The binder covers a largely helical face of an NYN domain-containing protein from Brevundimonas. Small aliphatic side chains and a phenylalanine form a nonpolar patch there, bordered by charged and polar groups and flanked by a histidine-bearing loop.

Target sequence: MARSGTRGGQTPAIRRDGFRLPVFRKRARLYVDGFNLHHAILDLNRHELLWLDLMALGRALLPPGERLTGAVWVSAHRPQRKDRMQAMMAYEAALVARDVRCLMGHFVVHGDHCHACGHQWMDATEKQSDVNLALSIAADAAADRFDTAYIVTTDGDHAATTRFLHESYPHKRIVSVAPPGRGHNRQLLEWAHARTEIETGMLERCGLPERVLTPSGYVERPTGWRSRAESPPPPEPSPPTPEIQRGHLRLVVSNA

Starting sequence of the 63-residue minibinder: MSKAEKRYEVIQLLKDISNKAGALYDILRRNPDLLDRESTKEFFSWILDKMGENVEEIKKILE

The predicted pose of the binder on its target:
């Protein structure tokens, strides 16, 4: 008789092997809403935790019957702030060196005005990251690249994503992952099969090394992503500018 | 905005449209029974609307 598919194609003379582990663990992939996670970590006031190994984090989230086969990180570059862009480029390079697929969108600069007084200013709006995340999951499902998807976001627009996956790929498992200090979006959960959360202790254990070797040389933890205890005393900082984040989730518009 | 900055932004928007179109094509090609489902229509419409926003942004930059 034909061989079983579990042990190098041998015979089925023995029904069971009580010590045999499954030949295939379920394939898991991690999908990270980069801004959503970034701002959740900033709200902890633990900026050193931003320098995060997403493959390690993905492995820490999995139950024993799953193995992590990849991660996708969705974010964007902000070209109007060179220091913020350099930090994100360094992080992107570190993630790519650790086999994370990075999907980078962009910020669009536009004029805006007060309808009451006519005052004008320039604003930057991040575009497309939610759609980039949603499409990466759906395309990977269609290509049968995972058995379980772990989706890190609280953005309710992803209810359309989880519903689509639930109906179109019913044999695939969808797990909602809450960023640290966040709850789950209820509409997203409606079509998810399970939920879990990122604990601060996971972040503490899943740091990247201070320097990461890439094909182009080393990249280093950005200076703004260091713990306060390890930084020199700061000069008097400038007030936050409208186009940078400072540990909160309000980043869609400039301050009035 | 400089001519170089305008060129960079248009290229990024076109690249984004192309990637989204390719992903939608791959999804449909691999699962041809999807089109009659309301969740497919909702999901694809959301993606196509975002691609349309990029098209309009390109046209605005080129004015």
């Amino acid at each position: 008789m034909a061989r079983s598919g579990t042990r190098g194609g041998q015979t089925p003379a023995i029904r069971r092997d009580g010590f045999r582990l499954p030949v295939f663990r379920k394939r898991a992939r991690l999908y990270v809403d980069g801004f959503n996670l970034h701002h959740a970590i900033l709200d902890l006031n633990r900026h050193e935790l931003l320098w995060l190994d997403l493959m390690a984090l993905g492995r820490a989230l999995l139950p024993p019957g799953e193995r992590l086969t990849g991660a996708v990180w969705v974010s964007a570059h902000r070209p109007q702030r060179k220091d913020r862009m350099q930090a994100m480029m360094a992080y992107e390079a570190a993630l790519v060196a650790r086999d994370v697929r990075c999907l980078m969108g962009h910020f669009v600069v536009h004029g805006d005005h007060c309808h009451a007084c006519g005052h004008q200013w320039m604003d930057a709006t991040e575009k497309q990251s939610d759609v980039n995340l949603a499409l990466s999951i759906a395309a990977d499902a269609a290509a049968d690249r995972f058995d379980t998807a772990y989706i890190v976001t609280t953005d309710g627009d992803h209810a359309a994503t989880t519903r689509f996956l639930h109906e179109s790929y019913p044999h695939k498992r969808i797990v909602s992952v809450a960023p640290p200090g966040r709850g789950h979006n209820r509409q997203l959960l409606e079509w998810a099969h399970a939920r879990t959360e990122i604990e601060t202790g996971m972040l503490e254990r899943c740091g990247l090394p201070e320097r990461v070797l890439t094909p182009s040389g080393y990249v280093e933890r950005p200076t703004g992503w260091r713990s306060r205890a390890e930084s020199p005393p700061p000069p008097e900082p400038s007030p936050p500018t409208p186009e940078i984040q400072r540990g909160h989730l309000r980043l869609v518009v400039s301050n009035a | 905005m400089s001519k170089a900055e305008k060129r960079y932004e248009v290229i990024q928007l076109l690249k984004d449209i192309s990637n989204k179109a390719g992903a939608l094509y791959d999804i449909l090609r691999r699962n041809p029974d999807l089109l009659d489902r309301e969740s497919t229509k909702e999901f694809f419409s959301w993606i196509l609307d975002k691609m349309g926003e990029n098209v309009e942004e390109i046209k605005k930059i080129l004015e």

The binder's first helix lies along target Val131, Leu135 and Ala138, its short second helix meets target Phe164 and Ser168, and its third runs from target Arg163 to Gln128. All structures and binding effects here are computed, and would need experiments to confirm them. Each trial mutates the baseline, the best binder up to that point.

In the first trial, if isoleucine is put in place of Asp16, the binder is predicted to bind about equally well. This first-helix aspartate only grazes target Gln128 and Asn132, and isoleucine finds no lasting partner. A few other contacts lapse, including the hydrogen bond from binder Lys20 to target Asn132, at little apparent cost. The baseline stays.

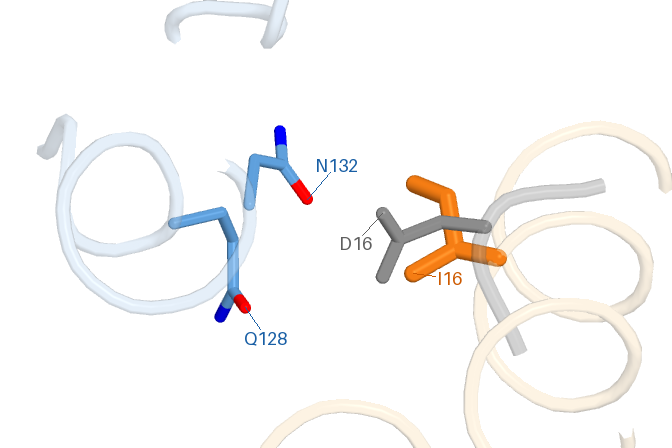
Isoleucine (orange) in place of Asp16 (gray), with target Gln128 and Asn132 in blue. Dashes in these pictures mark polar contacts in a single prediction; the discussion ignores those that don't recur across predictions.

The binder carrying phenylalanine in place of Ile47 underperforms the baseline in predicted binding. From the third helix, isoleucine rests against target Val131 and Leu135. The ring keeps both and reaches target Ala134, but binder Leu24 loses its hold on Leu135. The extra bulk probably disturbs an already fitted patch, and isoleucine is retained.

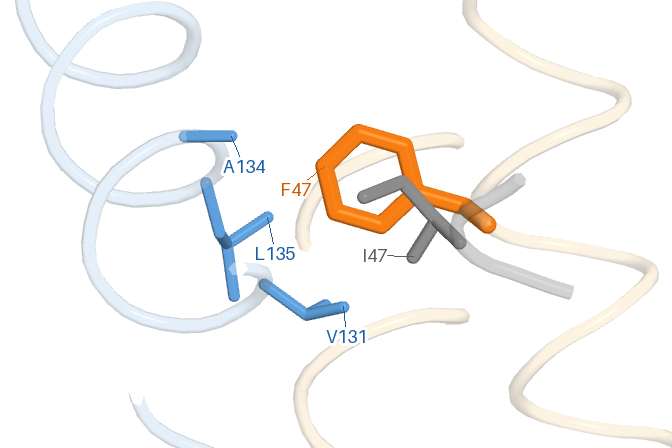
Phenylalanine in place of Ile47, with target Val131, Ala134 and Leu135.

With phenylalanine in place of Leu34, the modelled interaction is undermined. The second-helix leucine touches target Phe164 and Ser168, whereas the new ring meets only Phe164. A flat, rigid side chain seems to fit this corner less well, and the mutation is dropped.

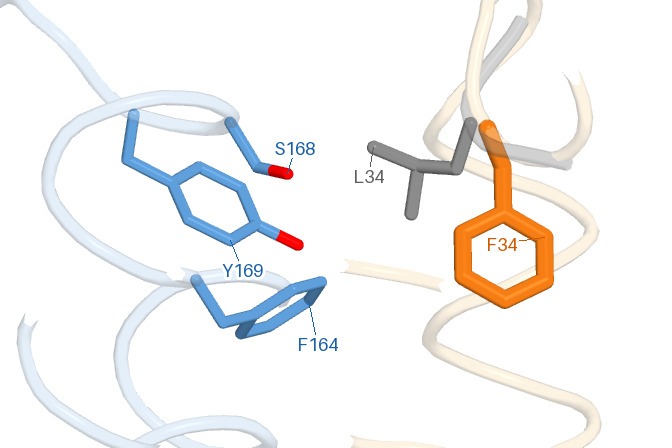
Phenylalanine in place of Leu34, with target Phe164, Ser168 and Tyr169.

Valine in place of Glu9, tryptophan in place of Asn31 and tryptophan in place of Glu42: a probable severe impairment. Originally, Glu9 brushes target Phe107, the loop residue Asn31 brushes target Ser168 and Tyr169, and Glu42 forms a salt bridge with target Arg163. The mutant cannot be placed reliably on the target and is discarded. Losing the charge pair may contribute, but the mutations cannot be judged separately.

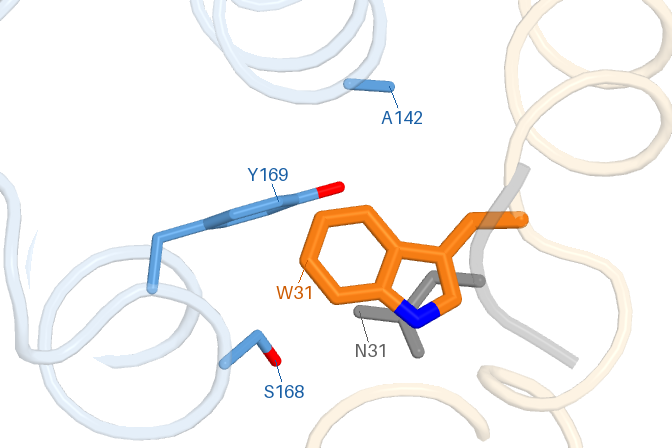
Tryptophan in place of Asn31, with target Ala142, Ser168 and Tyr169.

Swapping in tyrosine in place of Leu34, glutamine in place of Phe44 and glutamine in place of Glu53 is expected to leave a much weaker binder. Leu34 and Phe44 both lean on target Phe164, while Glu53 lies at the fringe near target Lys127 and Gln128. No dependable bound arrangement emerges, perhaps because both nonpolar partners of Phe164 become more polar together. The baseline stands.

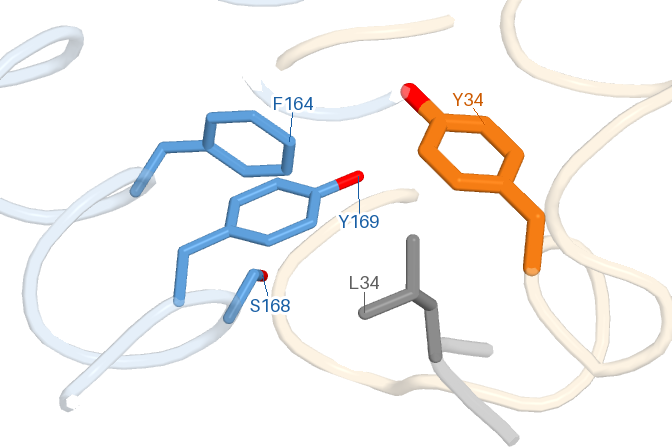
Tyrosine in place of Leu34, with target Phe164, Ser168 and Tyr169.

In this model, phenylalanine in place of Leu24, leucine in place of Arg30 and arginine in place of Trp46 appear to leave the binder far worse at binding. In the baseline, Leu24 meets target Leu135, Arg30 lies over target Ala142 and Ala143, and Trp46 spans target Asp130, Val131, Ala134 and Asp157. Arginine might seem suited to those aspartates, but it lacks the broad indole surface. The mutant's placement is too uncertain to assign blame, and it is set aside.

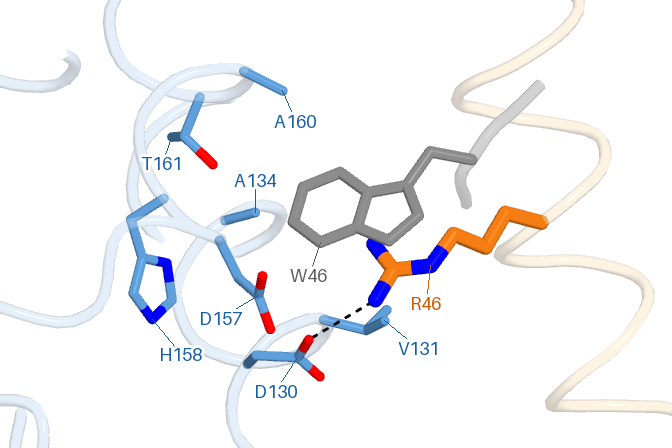
Arginine in place of Trp46, with target residues including Asp130, Val131, Ala134 and Asp157.

If aspartate is put in place of Glu9, the binder is predicted to bind better. The first-helix glutamate hardly reaches target Phe107, and the shorter acid has no persistent target contact, so the contacts do not explain the gain. Asp9 enters the baseline.

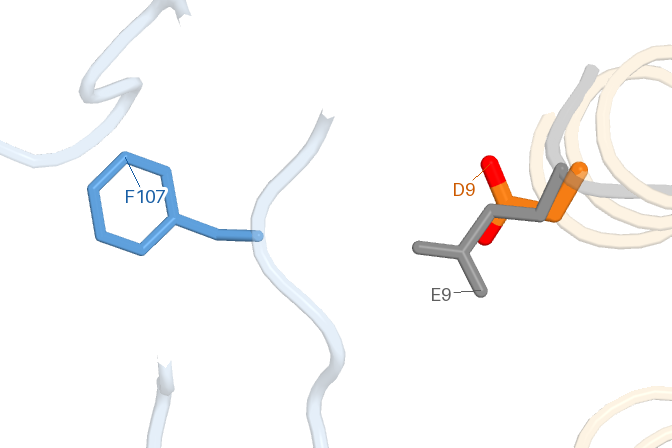
Aspartate in place of Glu9, with target Phe107.

The binder carrying isoleucine in place of Leu34 and glutamine in place of Asn54 outperforms the baseline in modelled binding. Leu34 by now touches only target Ser168, and isoleucine reaches Phe164 as well. Gln54 trades the asparagine's hydrogen bond to target Gln128 for simple packing. Binder Tyr8 and Gln12 settle against target His106, and Asp9 against target Val108, although binder Ile27 and Phe44 give up some packing. Better seating along the loop may explain the gain. Both mutations are kept, with neither credited alone.

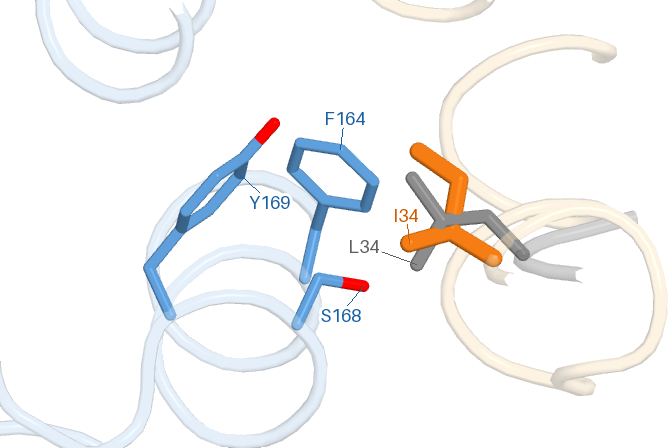
Isoleucine in place of Leu34, with target Phe164, Ser168 and Tyr169.

With leucine in place of Phe43, leucine in place of Ile47 and methionine in place of Gln54, the predicted interaction is badly undermined. Leu47 and Met54 preserve their predecessors' partners. Phe43, however, spans target Ala134, Ala138, Thr161 and Phe164, and leucine retains only Phe164. An underfilled hollow is a likely cause, though this trial does not isolate it. None of the mutations is kept.

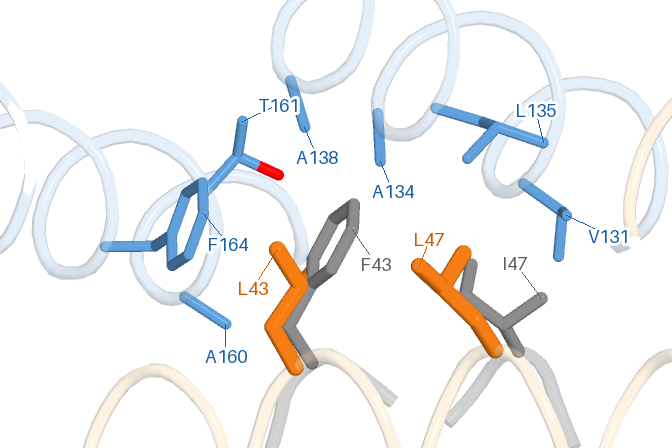
Leucine in place of both Phe43 and Ile47, with target residues including Val131, Ala134, Leu135, Ala138, Thr161 and Phe164.

Lysine in place of Asp16, tyrosine in place of Ile27 and serine in place of Glu57: a probable heavy loss of binding. Asp16 has no regular partner, Ile27 sits against target Ala138 and Ala139, and Glu57 against target Val108 and His110. Tyrosine may be too large to lie so near the target helix, and serine too short to reach the loop. Without a credible model of the complex, these remain guesses. The baseline is unchanged.

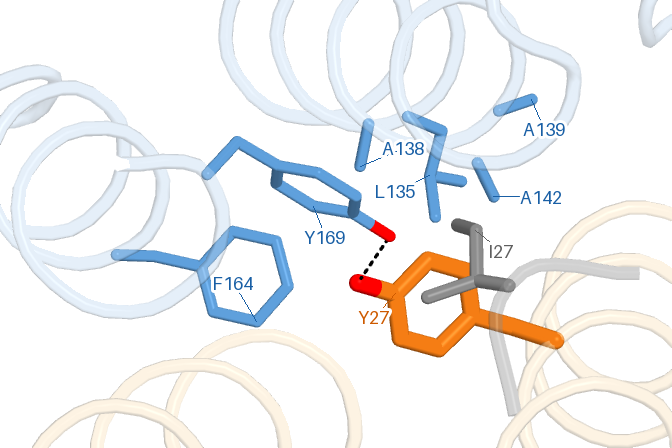
Tyrosine in place of Ile27, with target residues including Leu135, Ala138, Ala139 and Ala142.

Swapping in glutamate in place of Asp9 and isoleucine in place of Val10 is expected to give a far weaker binder. In the current baseline, Asp9 hydrogen-bonds to target His106 and touches Val108; glutamate merely skims target Phe107. Position 10 has no steady target contact with either side chain. The result agrees with the earlier preference for the shorter acid, although Ile10 may share the blame. Both mutations are dropped.

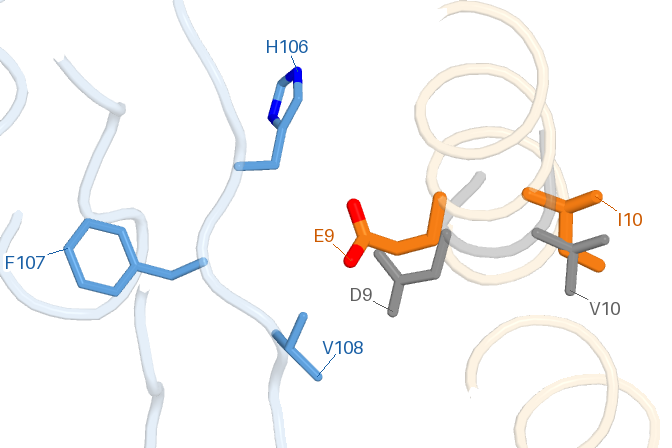
Glutamate in place of Asp9 and isoleucine in place of Val10, with target His106, Phe107 and Val108.

In this model, tyrosine in place of Ile47 appears to make binding far worse. Tyrosine keeps the packing on target Val131 and Leu135 and adds hydrogen bonds to their backbone and to target Thr161. Yet the binder shifts, and its Tyr8, Asp9 and Gln12 lose their packing on the target loop. As with phenylalanine, the ring seems too bulky for this site. Ile47 stays.

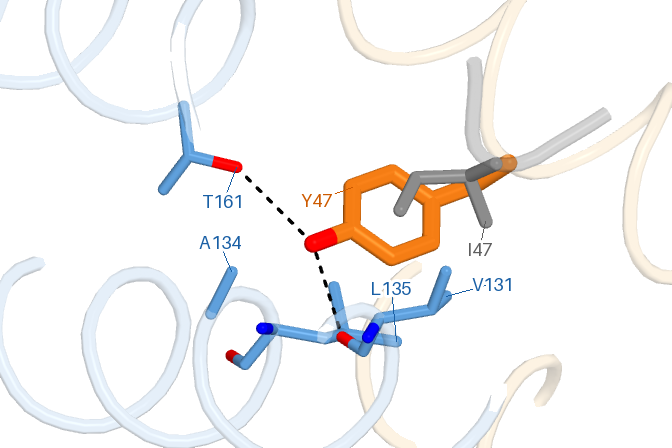
Tyrosine in place of Ile47, with target Val131, Ala134, Leu135 and Thr161.

If lysine is put in place of Arg30, phenylalanine in place of Lys50 and glutamate in place of Lys60, predicted binding is about the same. Lys30 still covers target Ala142 and Ala143. Phe50 gives up a backbone hydrogen bond with target Gln128 but extends its packing to target Lys127, while Glu60 largely withdraws from target His110. Binder Glu53 gains a salt bridge with Lys127. Gains and losses may cancel, and the baseline remains.

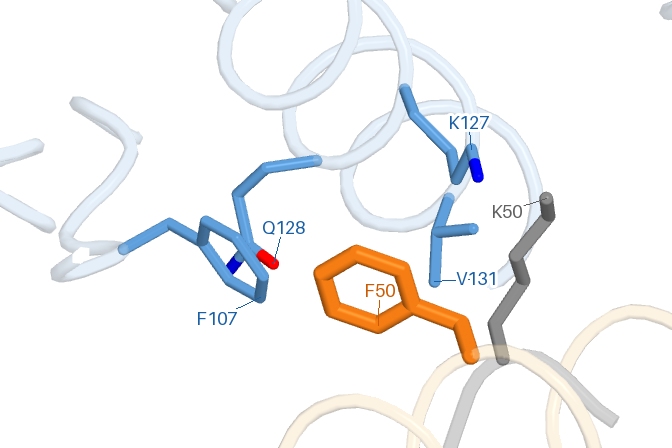
Phenylalanine in place of Lys50, with target Phe107, Lys127, Gln128 and Val131.

The binder carrying tyrosine in place of Phe43 falls far short of the baseline in computed binding. The added hydroxyl bonds to the backbone of target Ala134, and the ring still meets Thr161 and Phe164, but contact with Ala138 is lost. This mostly nonpolar hollow probably has little room for a hydroxyl, which must also shed water to enter. Phe43 is retained.

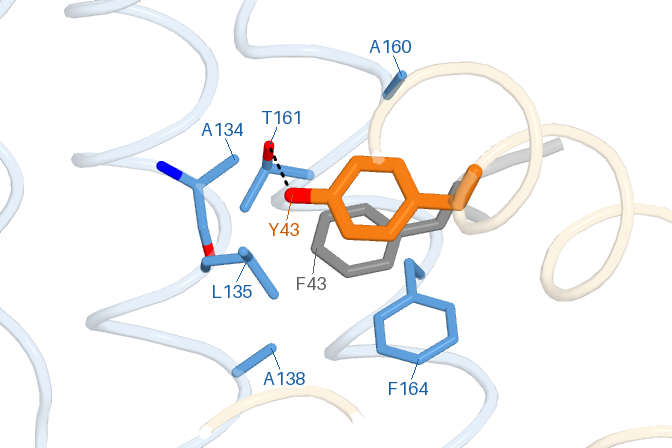
Tyrosine in place of Phe43, with target residues including Ala134, Ala138, Thr161 and Phe164.

With glutamate in place of Asp16, phenylalanine in place of Lys20 and valine in place of Lys50, the modelled interaction is reinforced. Unlike the aspartate, the longer Glu16 hydrogen-bonds to the backbone of target His106. Phe20 forfeits a hydrogen bond to target Gln128 but covers Val131, Asn132 and Leu135. Val50 also leaves Gln128, resting on target Lys127 and Val131. Replacing the lysines around Val131 with nonpolar groups plausibly seals the patch better, though the credit cannot be divided. All three mutations join the baseline.

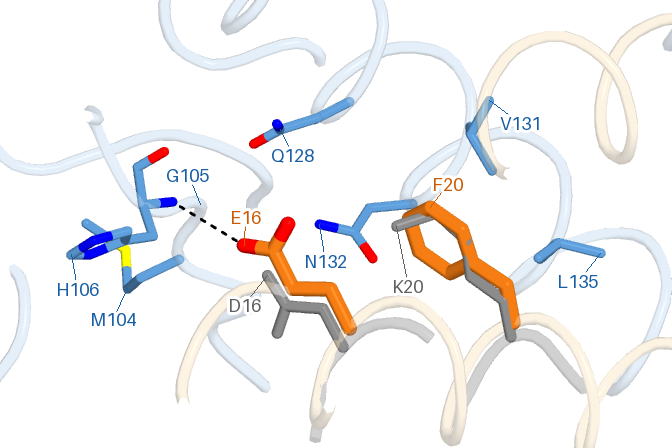
Phenylalanine in place of Lys20 and glutamate in place of Asp16, with target residues including His106, Gln128, Val131, Asn132 and Leu135.

Lysine in place of Arg37 and glutamate in place of Lys60: probably no real change in binding. From its loop, Lys37 still lies against target Glu167 and Ser168 but lacks the arginine's hydrogen bond to the Glu167 backbone. Position 60 loses only a faint touch on target Gln120. These edge contacts seem to matter little, and the baseline is kept.

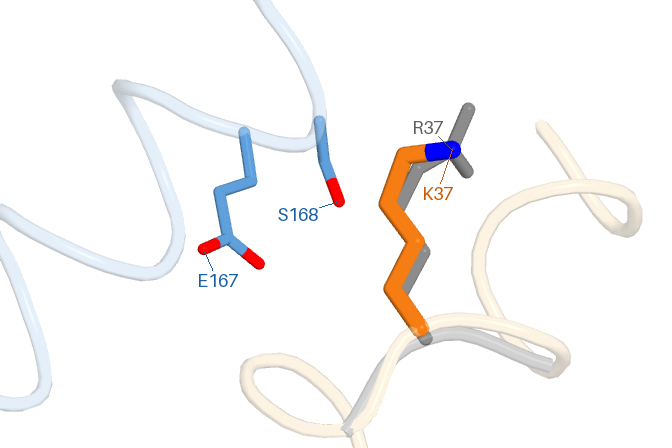
Lysine in place of Arg37, with the earlier binder overlaid on the new pose beside target Glu167 and Ser168.

The best design overall carries Asp9, Glu16, Phe20, Ile34, Val50 and Gln54. It is predicted to bind far better than the starting binder, with a confidently modelled interface.

Final sequence: MSKAEKRYDVIQLLKEISNFAGALYDILRRNPDILDRESTKEFFSWILDVMGEQVEEIKKILE

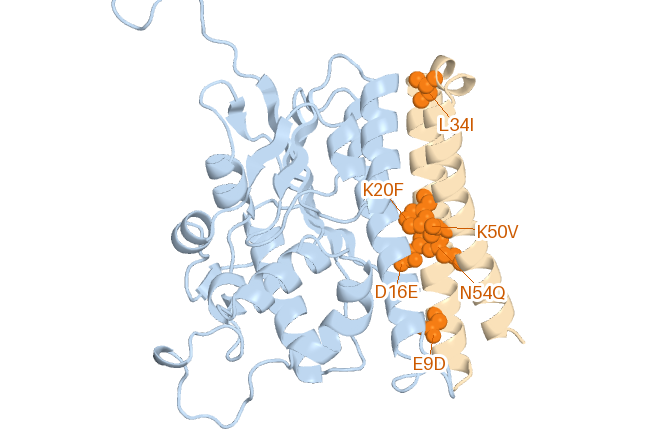
The final complex, with the target pale blue, the binder pale orange and side chains that differ from the start as orange spheres.

For this target, the predictions favor a closely fitted nonpolar center. Binder Phe43 fills the hollow among target Ala134, Ala138, Thr161 and Phe164, and compact Ile47 sits on target Val131 and Leu135. Binder Phe20, Leu24, Ile27, Trp46 and Val50 surround them, with aliphatic Ile34 against target Phe164, although these were changed only in combinations or, at position 34, alone only to a ring.

At the rim, the favored design uses polar side chains of suitable reach: a short acid at binder position 9 and a longer one at 16 toward target His106, Glu57 at target His110, and Glu42 and Glu53 paired with target Arg163 and Lys127. Binder positions 37 and 60 appear more forgiving. The predictions argue against aromatic rings at 34 or 47, against a hydroxyl on the ring at 43 and, less certainly, against shrinking that ring. New hydrogen bonds in the center do not appear to repay a disturbed fit.